The target is a SnoaL-like domain-containing protein from Micrococcaceae, and the sequence used here may be just one domain of it.

Target sequence: MTEPTPSQKFHAIITAIATGELEALDSLVRYDIVDHNLIPAQGDGRPGLKYWAKSLRQAIPDLTGTVQDTVAEANKVAGRVQWAGTHSGDYMGVAATDAWIEFESFYILHFSDGLAVEWWDGTDTRQALRQAGATLTLPSPDREGSRW

Starting binder, a 72-residue minibinder: MRREDFESDEEYEEFYRYLRENYLLVTTKNGVSLLGPKVYVGVDGRNMTEEEKDRAEERLLEWALRQFRARR

The site takes in the target's loop around P40, its loop from M92 to T97, and its C-terminal region, including the short strand T135 to T137. The binder's first strand pairs with that strand, while its first helix lies against the target's P139 to P141.

Nothing here is measured, and all structures and binding effects are computational predictions. Each variant is made from the parent, meaning the best design so far, and compared with it.

## Variant L35→K

Relative to the parent, L35→K is predicted to disfavor complex formation. L35, in the binder's second strand, grazes the target's M92 and L129, whereas lysine keeps only the faint M92 contact. A charge probably suits these nonpolar neighbors poorly, so L35 stays.

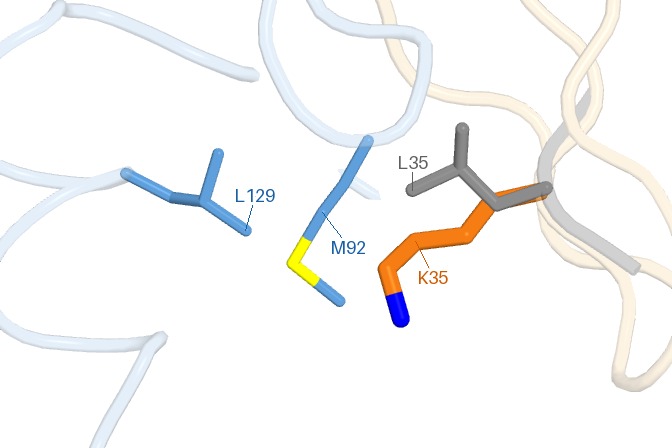
L35→K near the target's M92 and L129, with the old side chain gray, the new one orange and target residues blue. Only one of the repeated predictions is pictured each time, with dashes for its possible hydrogen bonds; the description keeps to bonds found in a majority of the models.

## Variant D54→Q

Once D54→Q is introduced, the modelled binding is neither tighter nor weaker. D54, in the second helix, only brushes the target's R147, and glutamine makes no lasting contact. The acid seems to contribute little in this parent, which is kept.

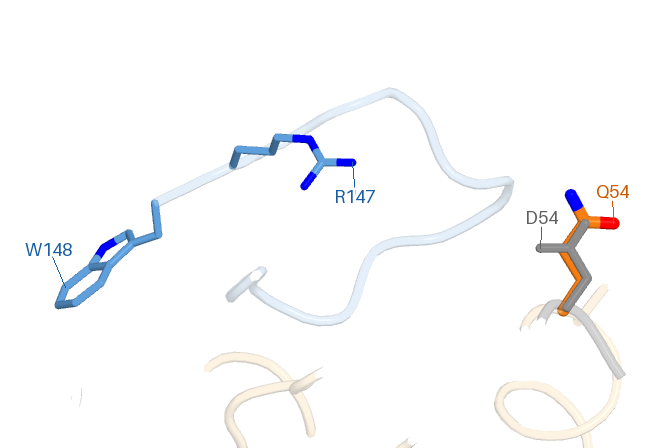
D54→Q with the target's R147 and W148.

## Variant V39→F

V39→F is predicted to be strongly affinity-lowering. The loop residue V39 lightly touches the target's P40, and with phenylalanine the binder cannot be placed reliably. The loop may lack room for a ring, though so faint a contact cannot establish the cause. V39 stays.

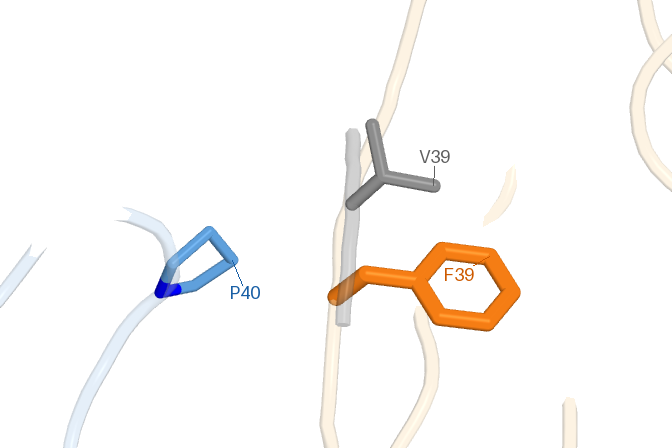
V39→F beside the target's P40.

## Variant Y16→W

Predicted binding after Y16→W is better than the parent's. Y16, in the first helix, rests against the target's S140 and P141, and tryptophan keeps both while reaching P139. Proline rings stack well on aromatic faces, so the larger indole plausibly covers more of this stretch. This variant becomes the parent.

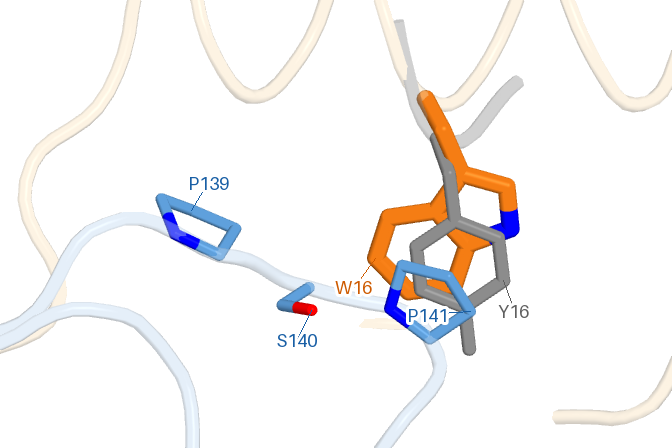
Y16→W with the target's P139, S140 and P141.

## Variant D44→I

Relative to the parent, D44→I is expected to strongly disfavor complex formation. D44, in the third strand, lies against the target's A95 and near the like-charged D90. Isoleucine removes that charge and keeps the A95 contact, while the binder's E57 settles against the target's R147. These changes look harmless and do not explain the loss. D44 stays.

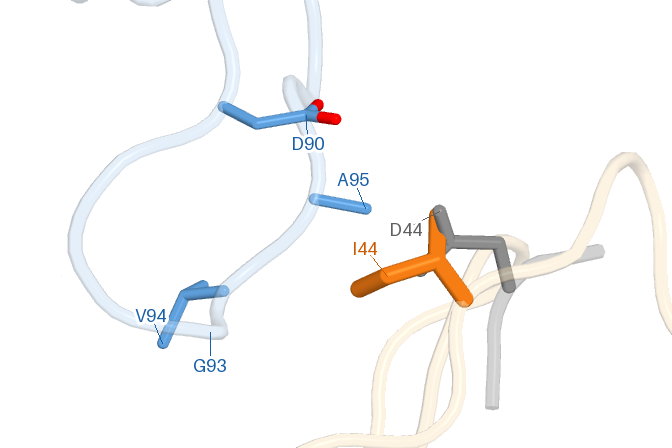
D44→I with the target's D90, G93, V94 and A95.

## Variant L35→F

With L35→F, the design becomes a weaker binder in the model. Leucine here skims the target's M92, V94 and L129. Phenylalanine presses against M92 and T125, but the binder's L24 loses the target's L136. The ring may gain local contact at the expense of the fit along the first strand. The edit is dropped.

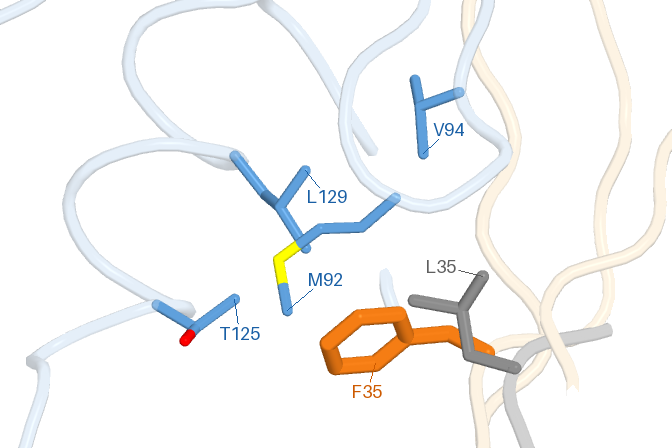
L35→F among the target's M92, V94, T125 and L129.

## Variant K38→I

K38→I is computed to be strongly affinity-lowering. Lysine and isoleucine at this loop position both make only glancing contact with the target's P40, so the contacts offer no explanation. A β-branched, nonpolar residue may suit the binder's own loop poorly. K38 stays.

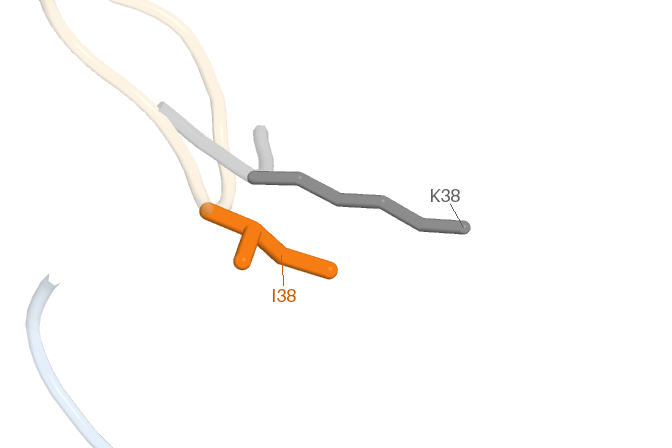
K38→I with the old binder laid onto the new pose, where no target residue is close enough to draw.

## Variant E57→G

Expected binding after E57→G is on par with the parent's. E57, in the second helix, grazes the target's R143, and glycine has no stable contact. Elsewhere, the binder's L25 gains the target's P139 and its V32 gains the target's W148, perhaps offsetting a small loss. The parent is kept.

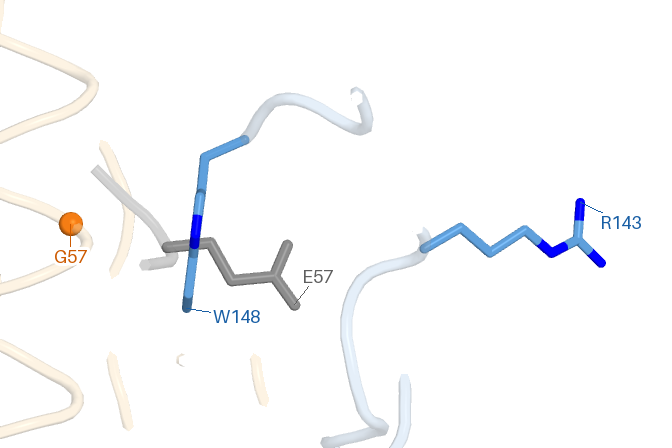
E57→G with the target's R143 and W148.

## Variant L19→D, L25→I

Relative to the parent, L19→D with L25→I is predicted to leave complex formation about unchanged. In the first helix, aspartate lies against the target's P139 just as L19 does. In the first strand, isoleucine keeps the backbone hydrogen bond from position 25 to the target's T137 and adds contact with P139. The binder's V26 also gains the target's L136. The edits could each be neutral or could cancel, and neither is carried forward.

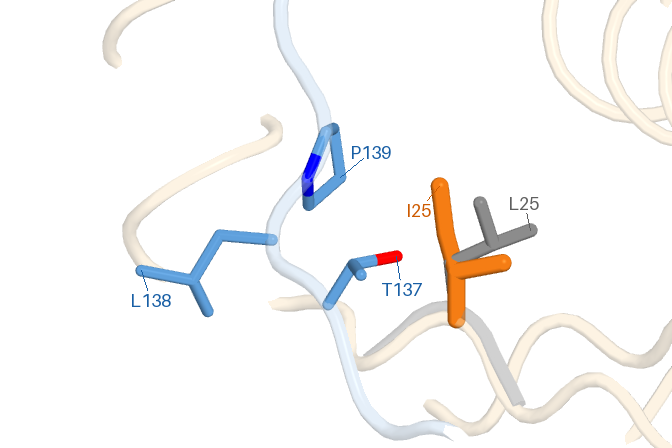
L25→I with the target's T137, L138 and P139.

## Variant L25→R, K29→R

Once L25→R and K29→R are introduced, the design is predicted to bind more tightly. R25 keeps the backbone pairing with the target's T137 and adds a hydrogen bond to the backbone of E144, despite the like-charged R143 nearby. In the loop after the first strand, R29 retains lysine's light touch on the target's T97 and also brushes W148.

The binder's T27, V32 and K53 now lie against that tryptophan too. The gain may come from holding the target's tail more fully, but neither edit is tested alone. Both pass into the new parent.

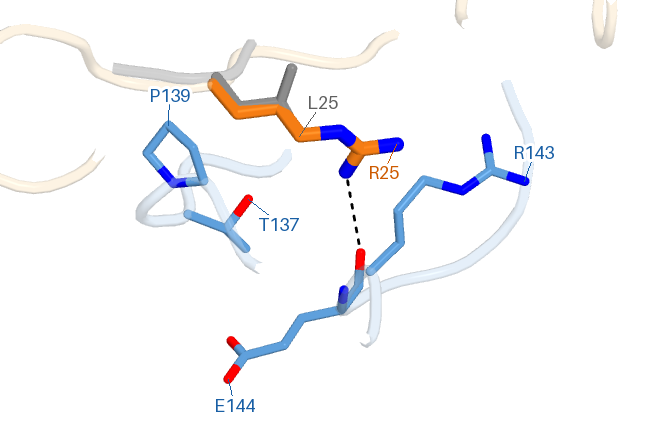
L25→R with the target's T137, P139, R143 and E144.

## Variant V26→M, T28→W

The pair V26→M and T28→W is predicted to be strongly affinity-lowering. In the parent's first strand, V26 sits against the target's V94 and L129, and T28 against T97 and A134. The variant yields no trustworthy placement. Larger side chains may crowd the strand pairing, though either edit could be responsible. Both are dropped.

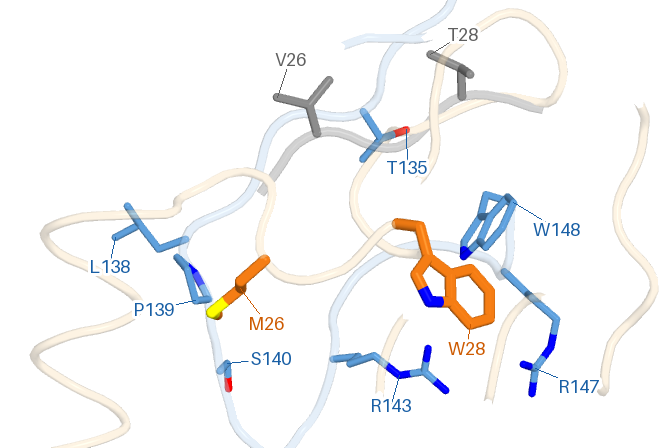
V26→M and T28→W laid onto the earlier design's pose, with the target's T135, L138 to S140, R143, R147 and W148.

## Variant Y40→F, G45→L

Modelled binding after Y40→F and G45→L is far worse than the parent's. Y40, in the third strand, contacts the target's P40 and M92, whereas phenylalanine leaves P40 for M92, V94 and T125. Leucine loses the faint contact of loop residue G45 with the target's W148.

The pose shifts, bringing the binder's W16, R25 and L34 against W148. Its L24, V26 and T27 lose the target's L136, V94 and W148, respectively. This loosening of the first strand may account for the loss, but it cannot be assigned to one edit. Neither is kept.

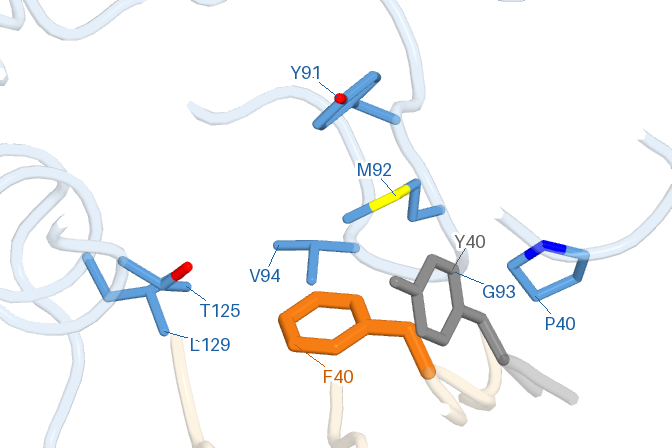
Y40→F with the target's P40, Y91 to V94, T125 and L129.

## Variant Y40→M

Relative to the parent, Y40→M is expected to disfavor complex formation. Methionine keeps the target's M92 but gives up P40. The binder's L35 moves from M92 to V94, and its L24 and V26 again lose L136 and V94. Both replacements at position 40 lose the proline contact, suggesting that tyrosine helps seat the binder between the two target loops. Y40 stays.

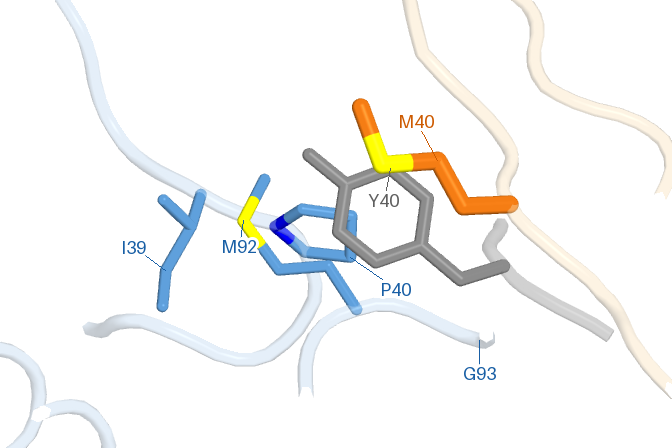
Y40→M with the target's I39, P40, M92 and G93.

## Variant N30→D

With N30→D, the design becomes a much weaker binder by prediction. The loop residue N30 hydrogen-bonds to the backbone of the target's A96, and with aspartate no dependable pose emerges. The two residues are similar in size, so the likely cause is the added charge or the loss of the amide's hydrogen-bond donor. N30 stays.

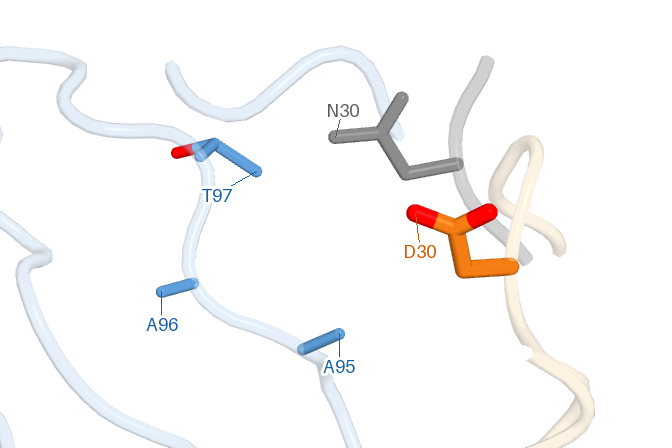
N30→D with the target's A95, A96 and T97.

## Variant V32→F

V32→F is computed to be affinity-lowering. Both residues lie against the target's W148 from the second strand, so the contacts do not account for the difference. The ring reaches no new partner and may fit less comfortably than compact valine. V32 stays.

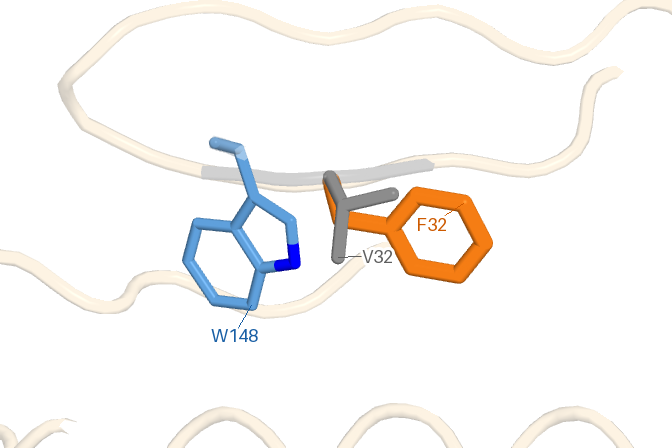
V32→F beside the target's W148.

## Variant L35→Y, K53→R

Predicted binding after L35→Y and K53→R is far worse than the parent's. L35 now sits firmly against the target's M92, which tyrosine only skims. K53, in the second helix, lies along the target's W148 and hydrogen-bonds to its backbone, while arginine holds no lasting contact.

The binder's W16, R25 and L34 pick up W148, but L24, V26 and T27 lose their packing, as in the Y40→F, G45→L variant. Either edit may disturb the fit, and both are dropped.

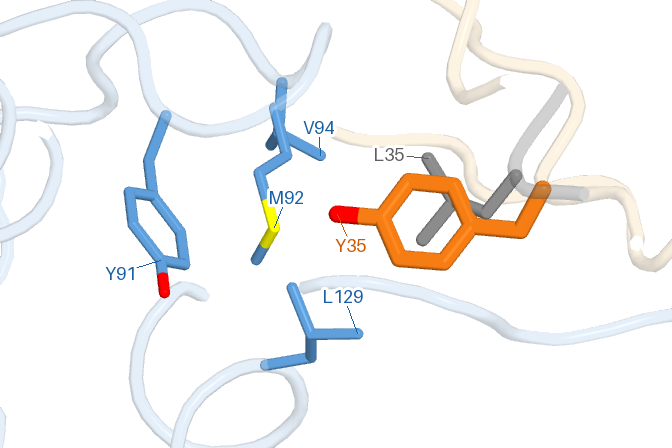
L35→Y with the target's Y91, M92, V94 and L129.

## Variant G36→K

Relative to the parent, G36→K is predicted to strongly disfavor complex formation. G36, in the loop after the second strand, grazes the target's P40, and the lysine variant cannot be positioned with confidence. The loop may need glycine's small size or backbone freedom. G36 stays.

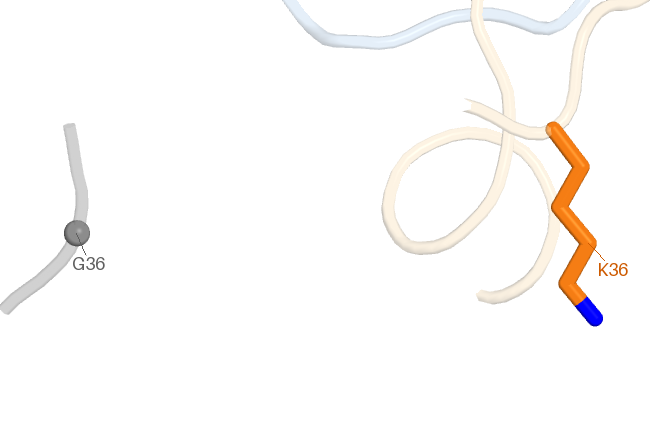
G36→K laid onto the earlier design's pose, with no target residue close enough to draw.

## Variant G31→A

Once G31→A is introduced, the modelled binding is weaker. G31, at the start of the second strand, brushes the target's W148, and alanine brushes A95 as well. The binder's R25 gains a hydrogen bond to the target's S146, but N30 loses its bond to A96. The added methyl may distort the neighboring turn. G31 stays.

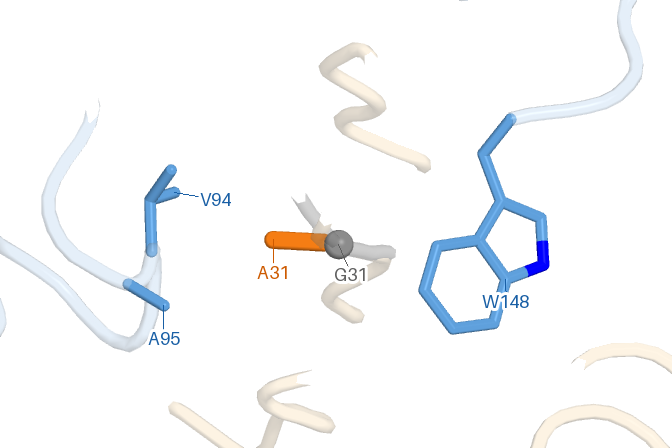
G31→A with the target's V94, A95 and W148.

## The final design

The best design carries Y16→W, L25→R and K29→R. It is predicted to bind far better than the start, and its interface is modelled with confidence.

Final sequence: MRREDFESDEEYEEFWRYLRENYLRVTTRNGVSLLGPKVYVGVDGRNMTEEEKDRAEERLLEWALRQFRARR

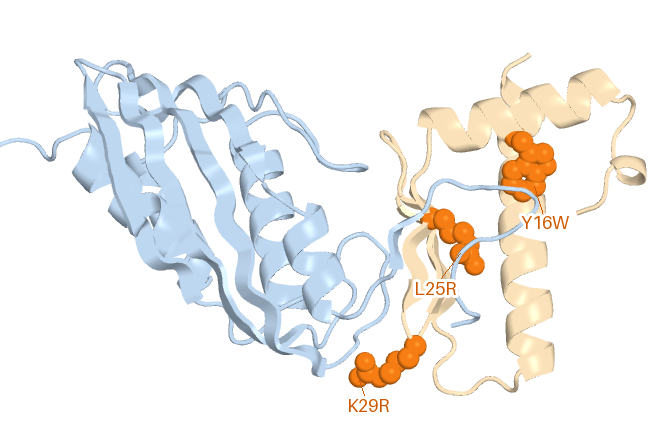
The whole final complex, with the target pale blue, the binder pale orange and side chains that differ from the start as orange spheres.

## What the target wants

The predictions favor a binder strand paired through positions 25 and 27 with the target's T137 and T135, with L24, V26 and T28 supplying the surrounding packing. They favor tryptophan at binder position 16, joining Y12 and L19 over the target's P139 to P141. Arginines at 25 and 29 are favored as a pair.

Against the target's loops, the preferred binder residues are asparagine at 30 for the A96 backbone, leucine at 35 for M92, and tyrosine at 40 to span P40 and M92. The binder's S33 adds a hydrogen bond to the backbone of the target's G93.

At the target's tail, W148 is held by the binder's T27, V32, V43 and K53. The binder's E50 and D54 form salt bridges with R147, and E57 with R143, although replacing D54 or E57 made little predicted difference in earlier parents.

The predictions argue against replacing the binder's glycines at 31 and 36, putting rings at 32, 35 or 39, enlarging 26 and 28 together, placing lysine at 35 or aspartate at 30, and swapping K38 or D44 for isoleucine. Several variants that gain new contacts while losing the first strand's packing are predicted to bind less well, so the whole interface matters when judging an edit.